# Design review: a nanobody against a bacterial YCII-related domain-containing protein

Met34 is the residue to learn first at this site. It sits on a helix of the target, a bacterial YCII-related domain-containing protein, and offers a flexible, greasy side chain to anything that lands there. Around it the same helical stretch carries Lys27 and Asp31, which are charged, and Gly38, which is bare backbone. A loop running from Gly41 through Ile44 completes the surface.

Target sequence: MKKFLVLYQSTVPASEQMRHATPEQAKAGMDAWMSWAGRVGSGIVDMGSPVAAAAKLTGQDQIGAGNSQVGGYSILQAESKDALMGLLKNHPHFMAPGASIEVFEFLPMPGM

The binder is a nanobody, numbered sequentially along its chain.

Starting nanobody: EVQLVESGGGLVQAGGSLRLSCVASGITLSSRLMAWYRQPPGNERDWVATIFRDRAVYADSVKGRFTVSRDNAKNTLYLQMNSLEPEDTATYYCWDIKANIWGQGTLVTVSS

In silico complex, binder last:
């Protein structure tokens, strides 16, 4: 099994989406994620969390407000990248504005 | 340690009903994202339903026939199966998605 960091990106911050969601929209979103989690099953290592961009450090003393489009993450596992793409098929995140998903494979780091 | 034990399987005629139980120890079910899966003979495990708090979502093949519930006082998850069909024959498993812990399974056989 290989592990992957999965980043959920949107042109609208997750905090804004959550603030403007009606109770019905929030329930529908939760149901879609619950259905996806059930279909993926043991492919989930960490279901993840919504996140907000908080800060960006570009040098030893340069701190900015952070402007990443990342609004959430998961950690998944699969036999290969192709198998992982199968787990992300019809993912509920694609309902978000300007949605994209970026996938990063964990590199083996022996002794660390 | 988290343990899940399924029970309540058996032989039932088509059109019949059966209720499965999943007793948990080492966790409190009320706050867990839990699921039911089934493995038909000679096939891969299929998702059946997911429950989180008081919300449940179902695979299309079981909607309207199966109901998931939990009894927090008994720390037990239930799967009520009605209008059973021969294709529902499988070993049924409960699963704690976050902990990635499976039960041993309980066999359900639906005869025509």
């Amino acid at each position: 099994m290989k592990k992957f960091l999965v980043l959920y990106q949107s042109t609208v911050p997750a905090s804004e989406q959550m603030r403007h969601a009606t109770p019905e929209q929030a329930k529908a979103g939760m149901d879609a994620w619950m259905s996806w989690a059930g279909r993926v099953g043991s492919g989930i290592v960490d279901m993840g969390s919504p996140v907000a961009a908080a800060a960006k450090l570009t040098g030893q003393d340069q701190i900015g407000a952070g402007n990443s489009q990342v609004g959430g993450y998961s950690i998944l596992q699969a036999e290969s990248k192709d198998a992982l793409m199968g787990l992300l098929k019809n993912h509920p995140h694609f309902m978000a504005p300007g949605a994209s998903i970026e996938v990063f494979e964990f590199l083996p780091m022996p002794g660390m | 340690e988290v343990q899940l034990v399924e029970s309540g399987g058996g032989l039932v005629q088509a059109g019949g009903s059966l209720r499965l139980s999943c007793v948990a120890s080492g966790i409190t079910l009320s706050s867990r994202l839990m699921a039911w899966y089934r493995q038909p003979p000679g096939n891969e495990r299929d998702w059946v339903a997911t429950i989180f708090r008081d919300r449940a979502v179902y695979a299309d093949s079981v909607k309207g026939r199966f109901t998931v519930s939990r009894d927090n006082a008994k720390n037990t998850l239930y799967l009520q199966m009605n209008s059973l069909e021969p294709e529902d024959t499988a070993t049924y498993y409960c699963w704690d998605i976050k902990a990635n812990i499976w039960g041993q399974g309980t066999l359900v056989t639906v005869s025509s």

In the starting model, the binder's Thr50, Phe52 and Val57 packed against Met34. Arg55 formed a salt bridge with Asp31 while lying close to the like-charged Lys27. The framework contributed Tyr37, whose side chain hydrogen-bonded to the backbone of Gly38, and Trp47, which lay over Ser35, Gly38 and Arg39. From CDR3, Trp95 covered Gly41 and Ser42, and Ile97 reached Ala37 and Ile44.

Structures and binding effects alike are computed inferences here, not observations. Each mutant was compared with the template, the best design so far, and replaced it only if predicted to be better.

## Leu33 to Pro

Leu33, in CDR1, made only light contact with the target's Met34 and Ala37. The first mutant put proline there. Leu33 to Pro versus the template: predicted weaker, so the template stayed. The model could not place this mutant reliably, leaving no new contacts to read. Proline is smaller than leucine, and the lost greasy bulk may have mattered.

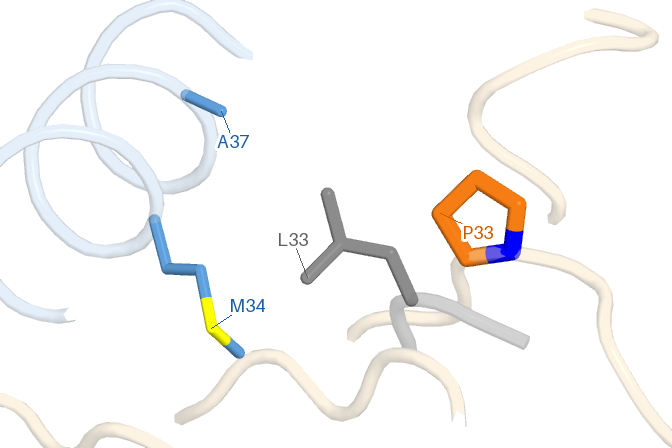
Leu33 to Pro beside the target's Met34 and Ala37, with the old side chain in gray, the new one in orange and the target's residues in blue. Each close-up shows one of several predicted models, with close polar atoms joined by dashes; some don't hold up in repeat predictions, and the text doesn't count them.

## Leu33 to Ala

The same leucine, with the same light touch on Met34 and Ala37, was next cut back to alanine. Under this replacement, affinity for the target was predicted to go down, and the template was kept. Again no trustworthy placement emerged. Alanine is apolar but short, so this result also fits a need for side-chain bulk, although the light starting contacts do not fully account for it.

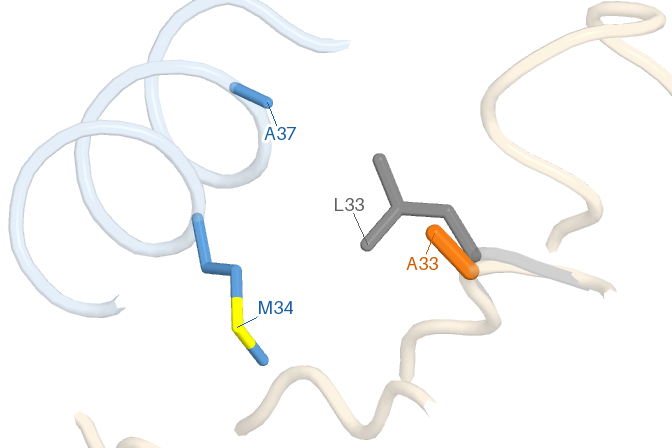
Leu33 to Ala, laid onto the template's pose, near the target's Met34 and Ala37.

## Arg55 to Lys

Arg55, in CDR2, paired with the target's Asp31 and packed along Lys27 despite their like charges. Lysine keeps the positive charge on a slimmer end group. According to the structural model, Arg55 to Lys decreased binding to the target; the template was unchanged. The mutant's interface was not resolved with confidence. Charge alone was apparently not enough, and arginine's broader charged group may be the better partner here.

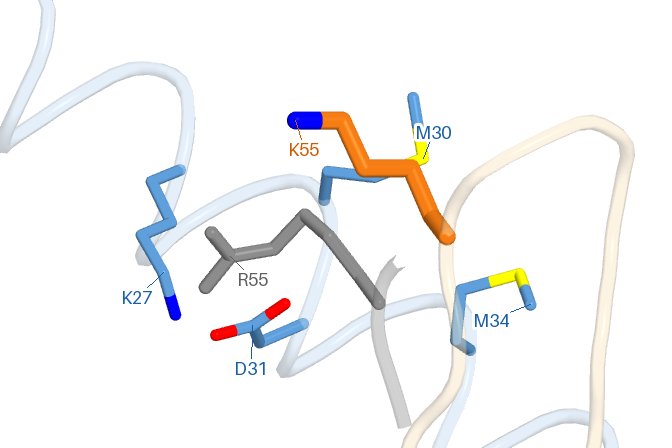
Arg55 to Lys, shown with the target's Lys27, Met30, Asp31 and Met34.

## Phe52 to Tyr

Phe52, also in CDR2, packed on the target's Met34. Its replacement by tyrosine kept the ring and added a hydroxyl. In silico, the change should not alter affinity for the target, and the template was retained. Tyr52 still packed on Met34 and now met Met30 as well. The wider contact brought no predicted gain, perhaps because the ring's apolar character was largely the same.

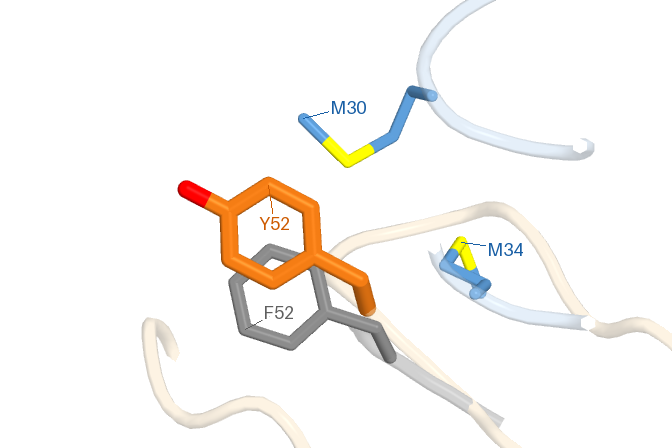
Phe52 to Tyr, shown with the target's Met30 and Met34.

## Phe52 to Val

Here the ring at position 52, still resting on the target's Met34, gave way to the smaller, branched valine. Versus the template, the Phe52 to Val mutant was predicted to be probably the weaker binder, and it was not carried forward. The model settled on no dependable arrangement for it. With no contacts to compare, the cause remains open.

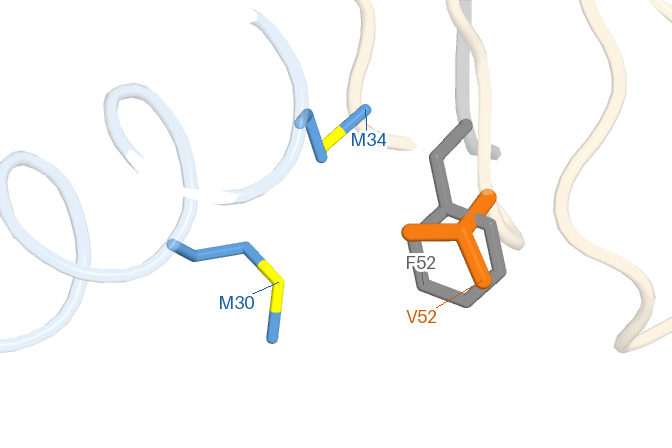
Phe52 to Val, shown with the target's Met30 and Met34.

## Val57 to Tyr

Val57, near the end of CDR2, packed against the target's Asp31 and Met34. The mutant carried tyrosine, much larger and tipped with a hydroxyl. Val57 to Tyr versus the template: weaker, by prediction, and the template stood. No reliable pose was found. A side chain this large may simply be too much for the space that valine filled.

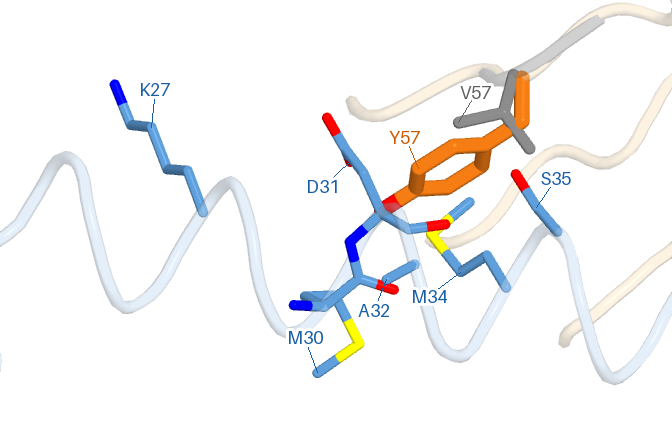
Val57 to Tyr, laid onto the template's pose, with the target's Lys27, Met30, Asp31, Ala32, Met34 and Ser35.

## Thr50 to Ala

Thr50, at the start of CDR2, packed on the target's Met34. Alanine removes its hydroxyl and some of its size. Under this replacement, predicted affinity for the target went up, and the mutant became the new template. Ala50 itself made only a faint contact with Met34, so direct contact does not explain the gain. Taking a polar group away from a greasy methionine may have helped.

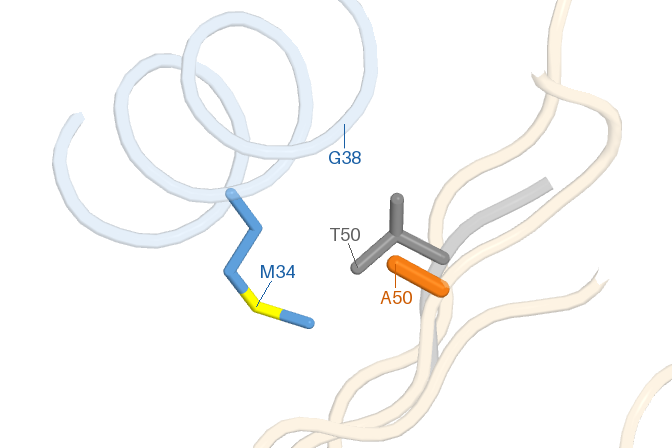
Thr50 to Ala, shown with the target's Met34 and Gly38.

## Leu33 to Gly

In the new template, Leu33 packed properly on the target's Met34 rather than grazing it. Glycine strips that side chain away altogether. According to the structural model, Leu33 to Gly greatly decreased binding to the target, and the template remained in place. No confident interface survived. Losing all the apolar bulk beside Met34 is the likely reason, in line with the proline and alanine results.

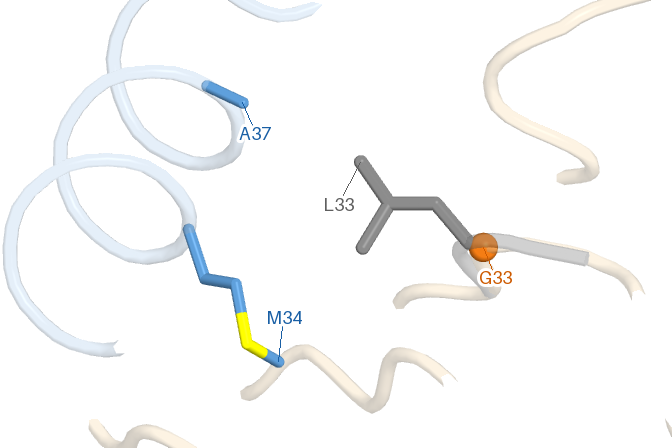
Leu33 to Gly, laid onto the template's pose, near the target's Met34 and Ala37.

## Arg55 to Gly

Arg55 now packed on the target's Met34 as well as Lys27, and kept its salt bridge with Asp31. Glycine offers neither charge nor side chain. In silico, the replacement should lower affinity for the target by a wide margin; the template was kept. The mutant could not be positioned with any certainty. Asp31 was left without its charged partner, which probably cost a good deal.

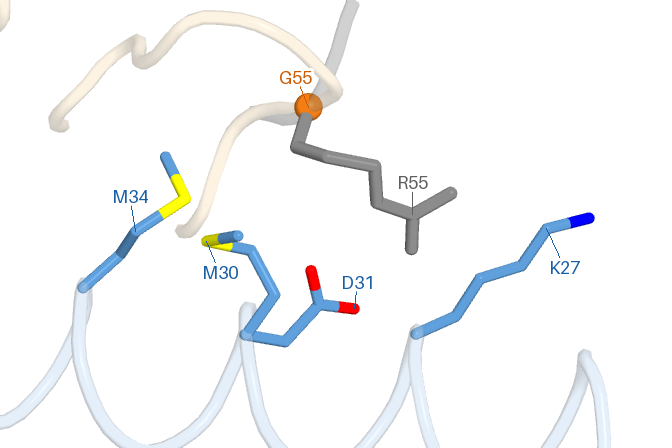
Arg55 to Gly, laid onto the template's pose, with the target's Lys27, Met30, Asp31 and Met34.

## Arg55 to Tyr

Tyrosine was then tried in place of the same arginine, with its salt bridge to the target's Asp31 and its packing on Lys27 and Met34. Versus the template, this mutant was predicted to be probably a much weaker binder, and it was set aside. Its pose was too uncertain to interpret. Tyrosine has bulk but no positive charge, so size seems a poor substitute for the ionic pairing.

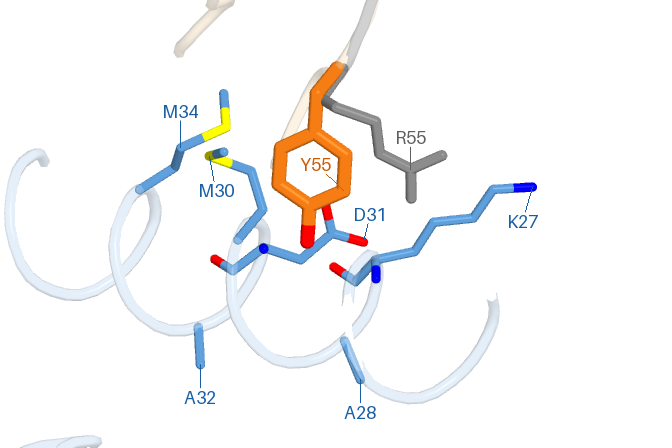
Arg55 to Tyr, laid onto the template's pose, with the target's Lys27, Ala28, Met30, Asp31, Ala32 and Met34.

## Arg55 to Glu

Glutamate reverses the charge of Arg55, the residue that paired with the target's Asp31 and lay along Lys27 and Met34. Arg55 to Glu versus the template: far weaker, as predicted, with no change of template. The computed complex lost its definition. Repulsion from Asp31 is the plausible cause, and the nearby Lys27 evidently did not make up for it.

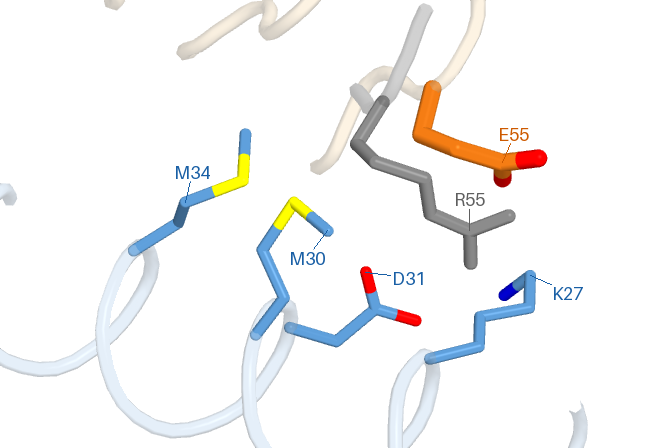
Arg55 to Glu, shown with the target's Lys27, Met30, Asp31 and Met34.

## Asn100 to Met

Asn100, late in CDR3, only grazed the target's Ser42. Methionine is longer and apolar. Under this replacement, affinity was predicted to go down, and the template was held. Met100 reached further, to Ser42, Ile44, Val45 and Gln77, but touched each only lightly. These contacts do not explain the loss, though giving up a polar side chain may have contributed.

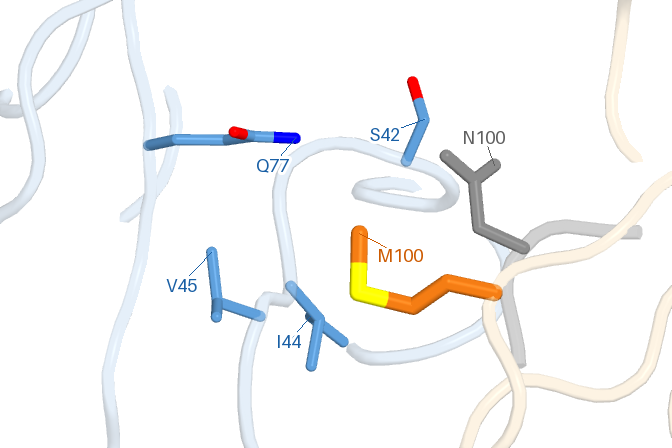
Asn100 to Met, shown with the target's Ser42, Ile44, Val45 and Gln77.

## Ile97 to Phe

Ile97, in the middle of CDR3, packed on the target's Ile44. Phenylalanine puts a flat aromatic ring in its place. According to the structural model, Ile97 to Phe increased binding to the target, and this mutant became the template. Phe97 packed on Ala37, Gly41 and Ile44, while Trp95 gave up its packing on Gly41. The larger apolar surface probably accounts for the gain.

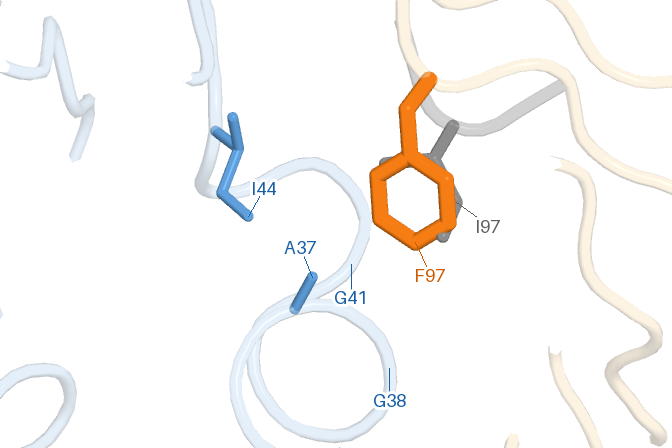
Ile97 to Phe, shown with the target's Ala37, Gly38, Gly41 and Ile44.

## Phe97 to Met

The new ring, lying over the target's Ala37, Gly41 and Ile44, was exchanged for methionine's flexible chain. In silico, this should lower affinity for the target, so phenylalanine stayed in the template. Met97 turned to Met47 instead. Trp95 packed on Gly41 but no longer on Ser42, which Asn100 now covered. These new contacts did not compensate, perhaps because methionine lacks a broad, rigid ring.

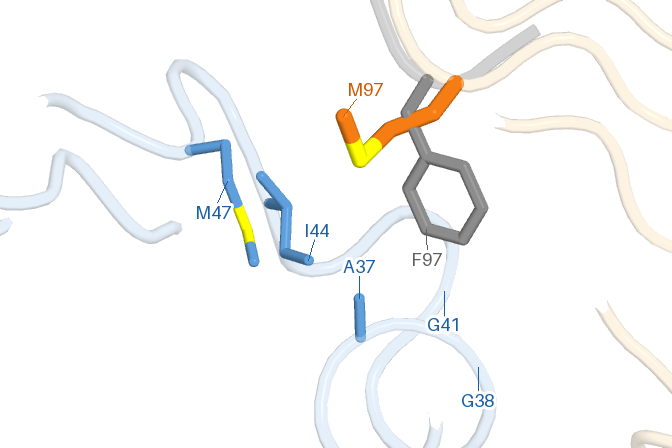
Phe97 to Met, shown with the target's Ala37, Gly38, Gly41, Ile44 and Met47.

## Trp95 to Gln

Trp95, at the start of CDR3, packed on the target's Ser42. Glutamine is smaller, polar and not aromatic. Versus the template, the Trp95 to Gln mutant was predicted to be probably the weaker binder, and the template was left alone. Gln95 only brushed Gly41, and Tyr37 lost its packing on that same glycine. The missing aromatic surface is a reasonable explanation.

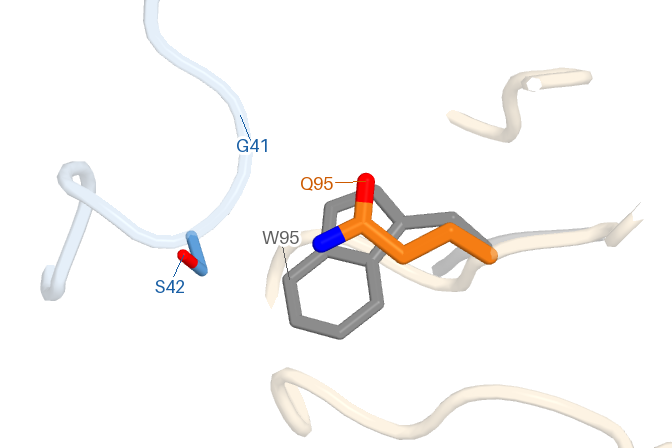
Trp95 to Gln, shown with the target's Gly41 and Ser42.

## Thr28 to Ile

Thr28, in CDR1, had no steady contact with the target. Isoleucine swaps its hydroxyl for more apolar bulk. Thr28 to Ile versus the template: predicted equivalent, and the template was not replaced. Ile28 made no steady contact either, which fits a position lying outside the interface.

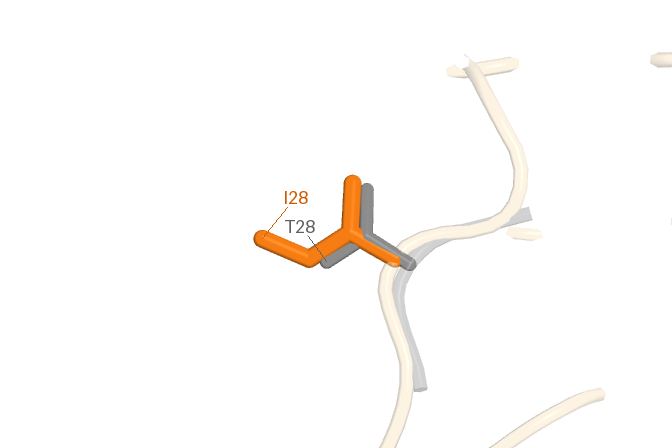
Thr28 to Ile, with no target residue close enough to be drawn.

## Asn100 to Arg

In this template, Asn100 lightly touched the target's Ser42, Ile44 and Val45. Arginine is longer and positively charged. Under this replacement, predicted affinity went up, and the mutant was carried forward as the template. The Arg100 side chain hydrogen-bonded to the backbone of Ser42 and Ile44 and packed on Val45; elsewhere, Arg55 also came to pack on Met30. The new polar contacts probably helped.

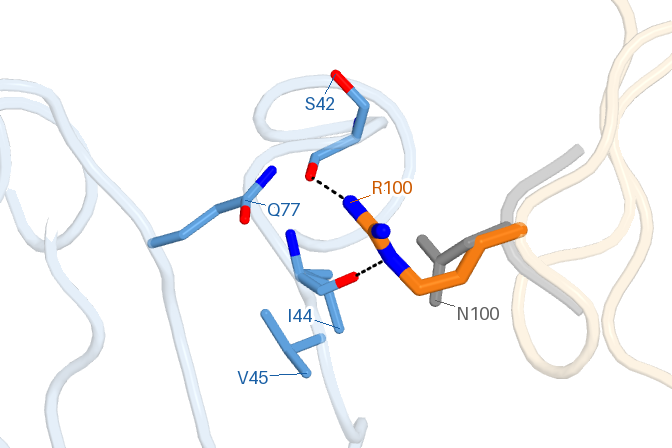
Asn100 to Arg, shown with the target's Ser42, Ile44, Val45 and Gln77.

## Phe52 to Ala

Phe52 now packed on both Met30 and Met34 of the target. Alanine removes the whole ring. According to the structural model, Phe52 to Ala left binding to the target unaffected, and the template was not changed. Ala52 still packed on Met34, and Leu33 gained packing on Met47, which may have offset the lost ring. Side-chain size alone therefore does not explain why valine had fared worse in the earlier template.

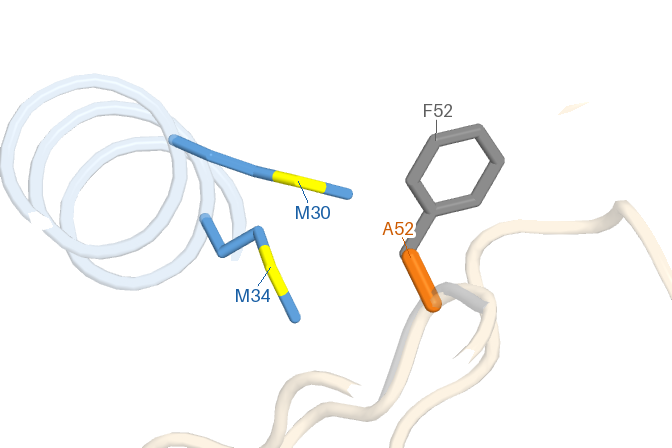
Phe52 to Ala, shown with the target's Met30 and Met34.

## Val57 to Asp

Val57 still packed on the target's Asp31 and Met34. Aspartate is close to valine in size but carries a negative charge. In silico, the replacement should lower affinity for the target severely, and the template was kept. No credible pose was recovered. Placing a negative charge beside Asp31 and greasy Met34 is the likely fault.

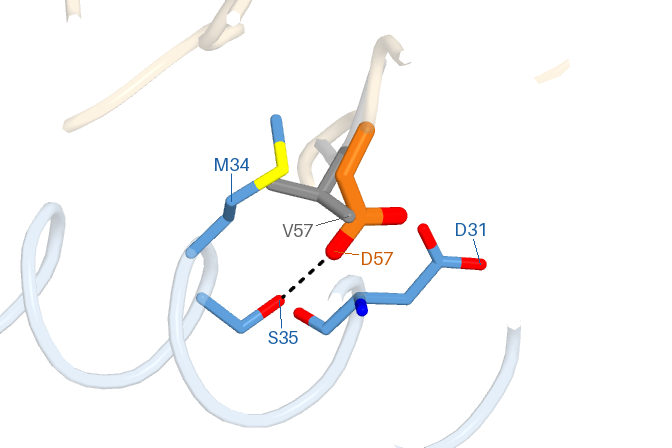
Val57 to Asp, shown with the target's Asp31, Met34 and Ser35.

## The final design

The best design carried three replacements relative to the start: Thr50 to Ala, Ile97 to Phe and Asn100 to Arg. It was predicted to bind far better than the starting nanobody, with a confidently modelled interface.

Final nanobody: EVQLVESGGGLVQAGGSLRLSCVASGITLSSRLMAWYRQPPGNERDWVAAIFRDRAVYADSVKGRFTVSRDNAKNTLYLQMNSLEPEDTATYYCWDFKARIWGQGTLVTVSS

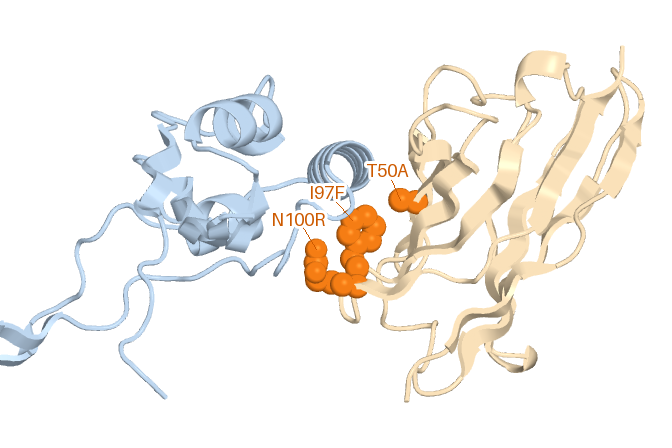
The whole final complex, with the target in pale blue, the binder in pale orange and the side chains that differ from the start as orange spheres.

## What this target wants from a binder

The predictions favor a binder that treats the helix around Met34 as a greasy surface with one important charge. Position 55 should be arginine, to pair with the target's Asp31: lysine was predicted weaker, and glycine, tyrosine and glutamate far weaker. Position 33 favors leucine's apolar bulk over proline, alanine or glycine. Position 57 favors valine, compact and uncharged; avoid tyrosine's size and, above all, aspartate's negative charge near Asp31.

Position 50 favors alanine over threonine, though the contacts do not show why. Position 52 is more forgiving, since phenylalanine, tyrosine and alanine came out level, yet valine did not, for reasons still unclear.

Toward the loop, the predictions favor broad aromatic side chains: phenylalanine at 97, ahead of isoleucine and methionine, and tryptophan at 95, ahead of glutamine. Position 100 favors arginine, which can hydrogen-bond to the backbone of Ser42 and Ile44; methionine reached the same area without a predicted benefit. Tyr37 and Trp47 kept their framework contacts in the final model, but neither was varied, so their importance is untested. Position 28 appears to lie outside the interface, and changes there offer little.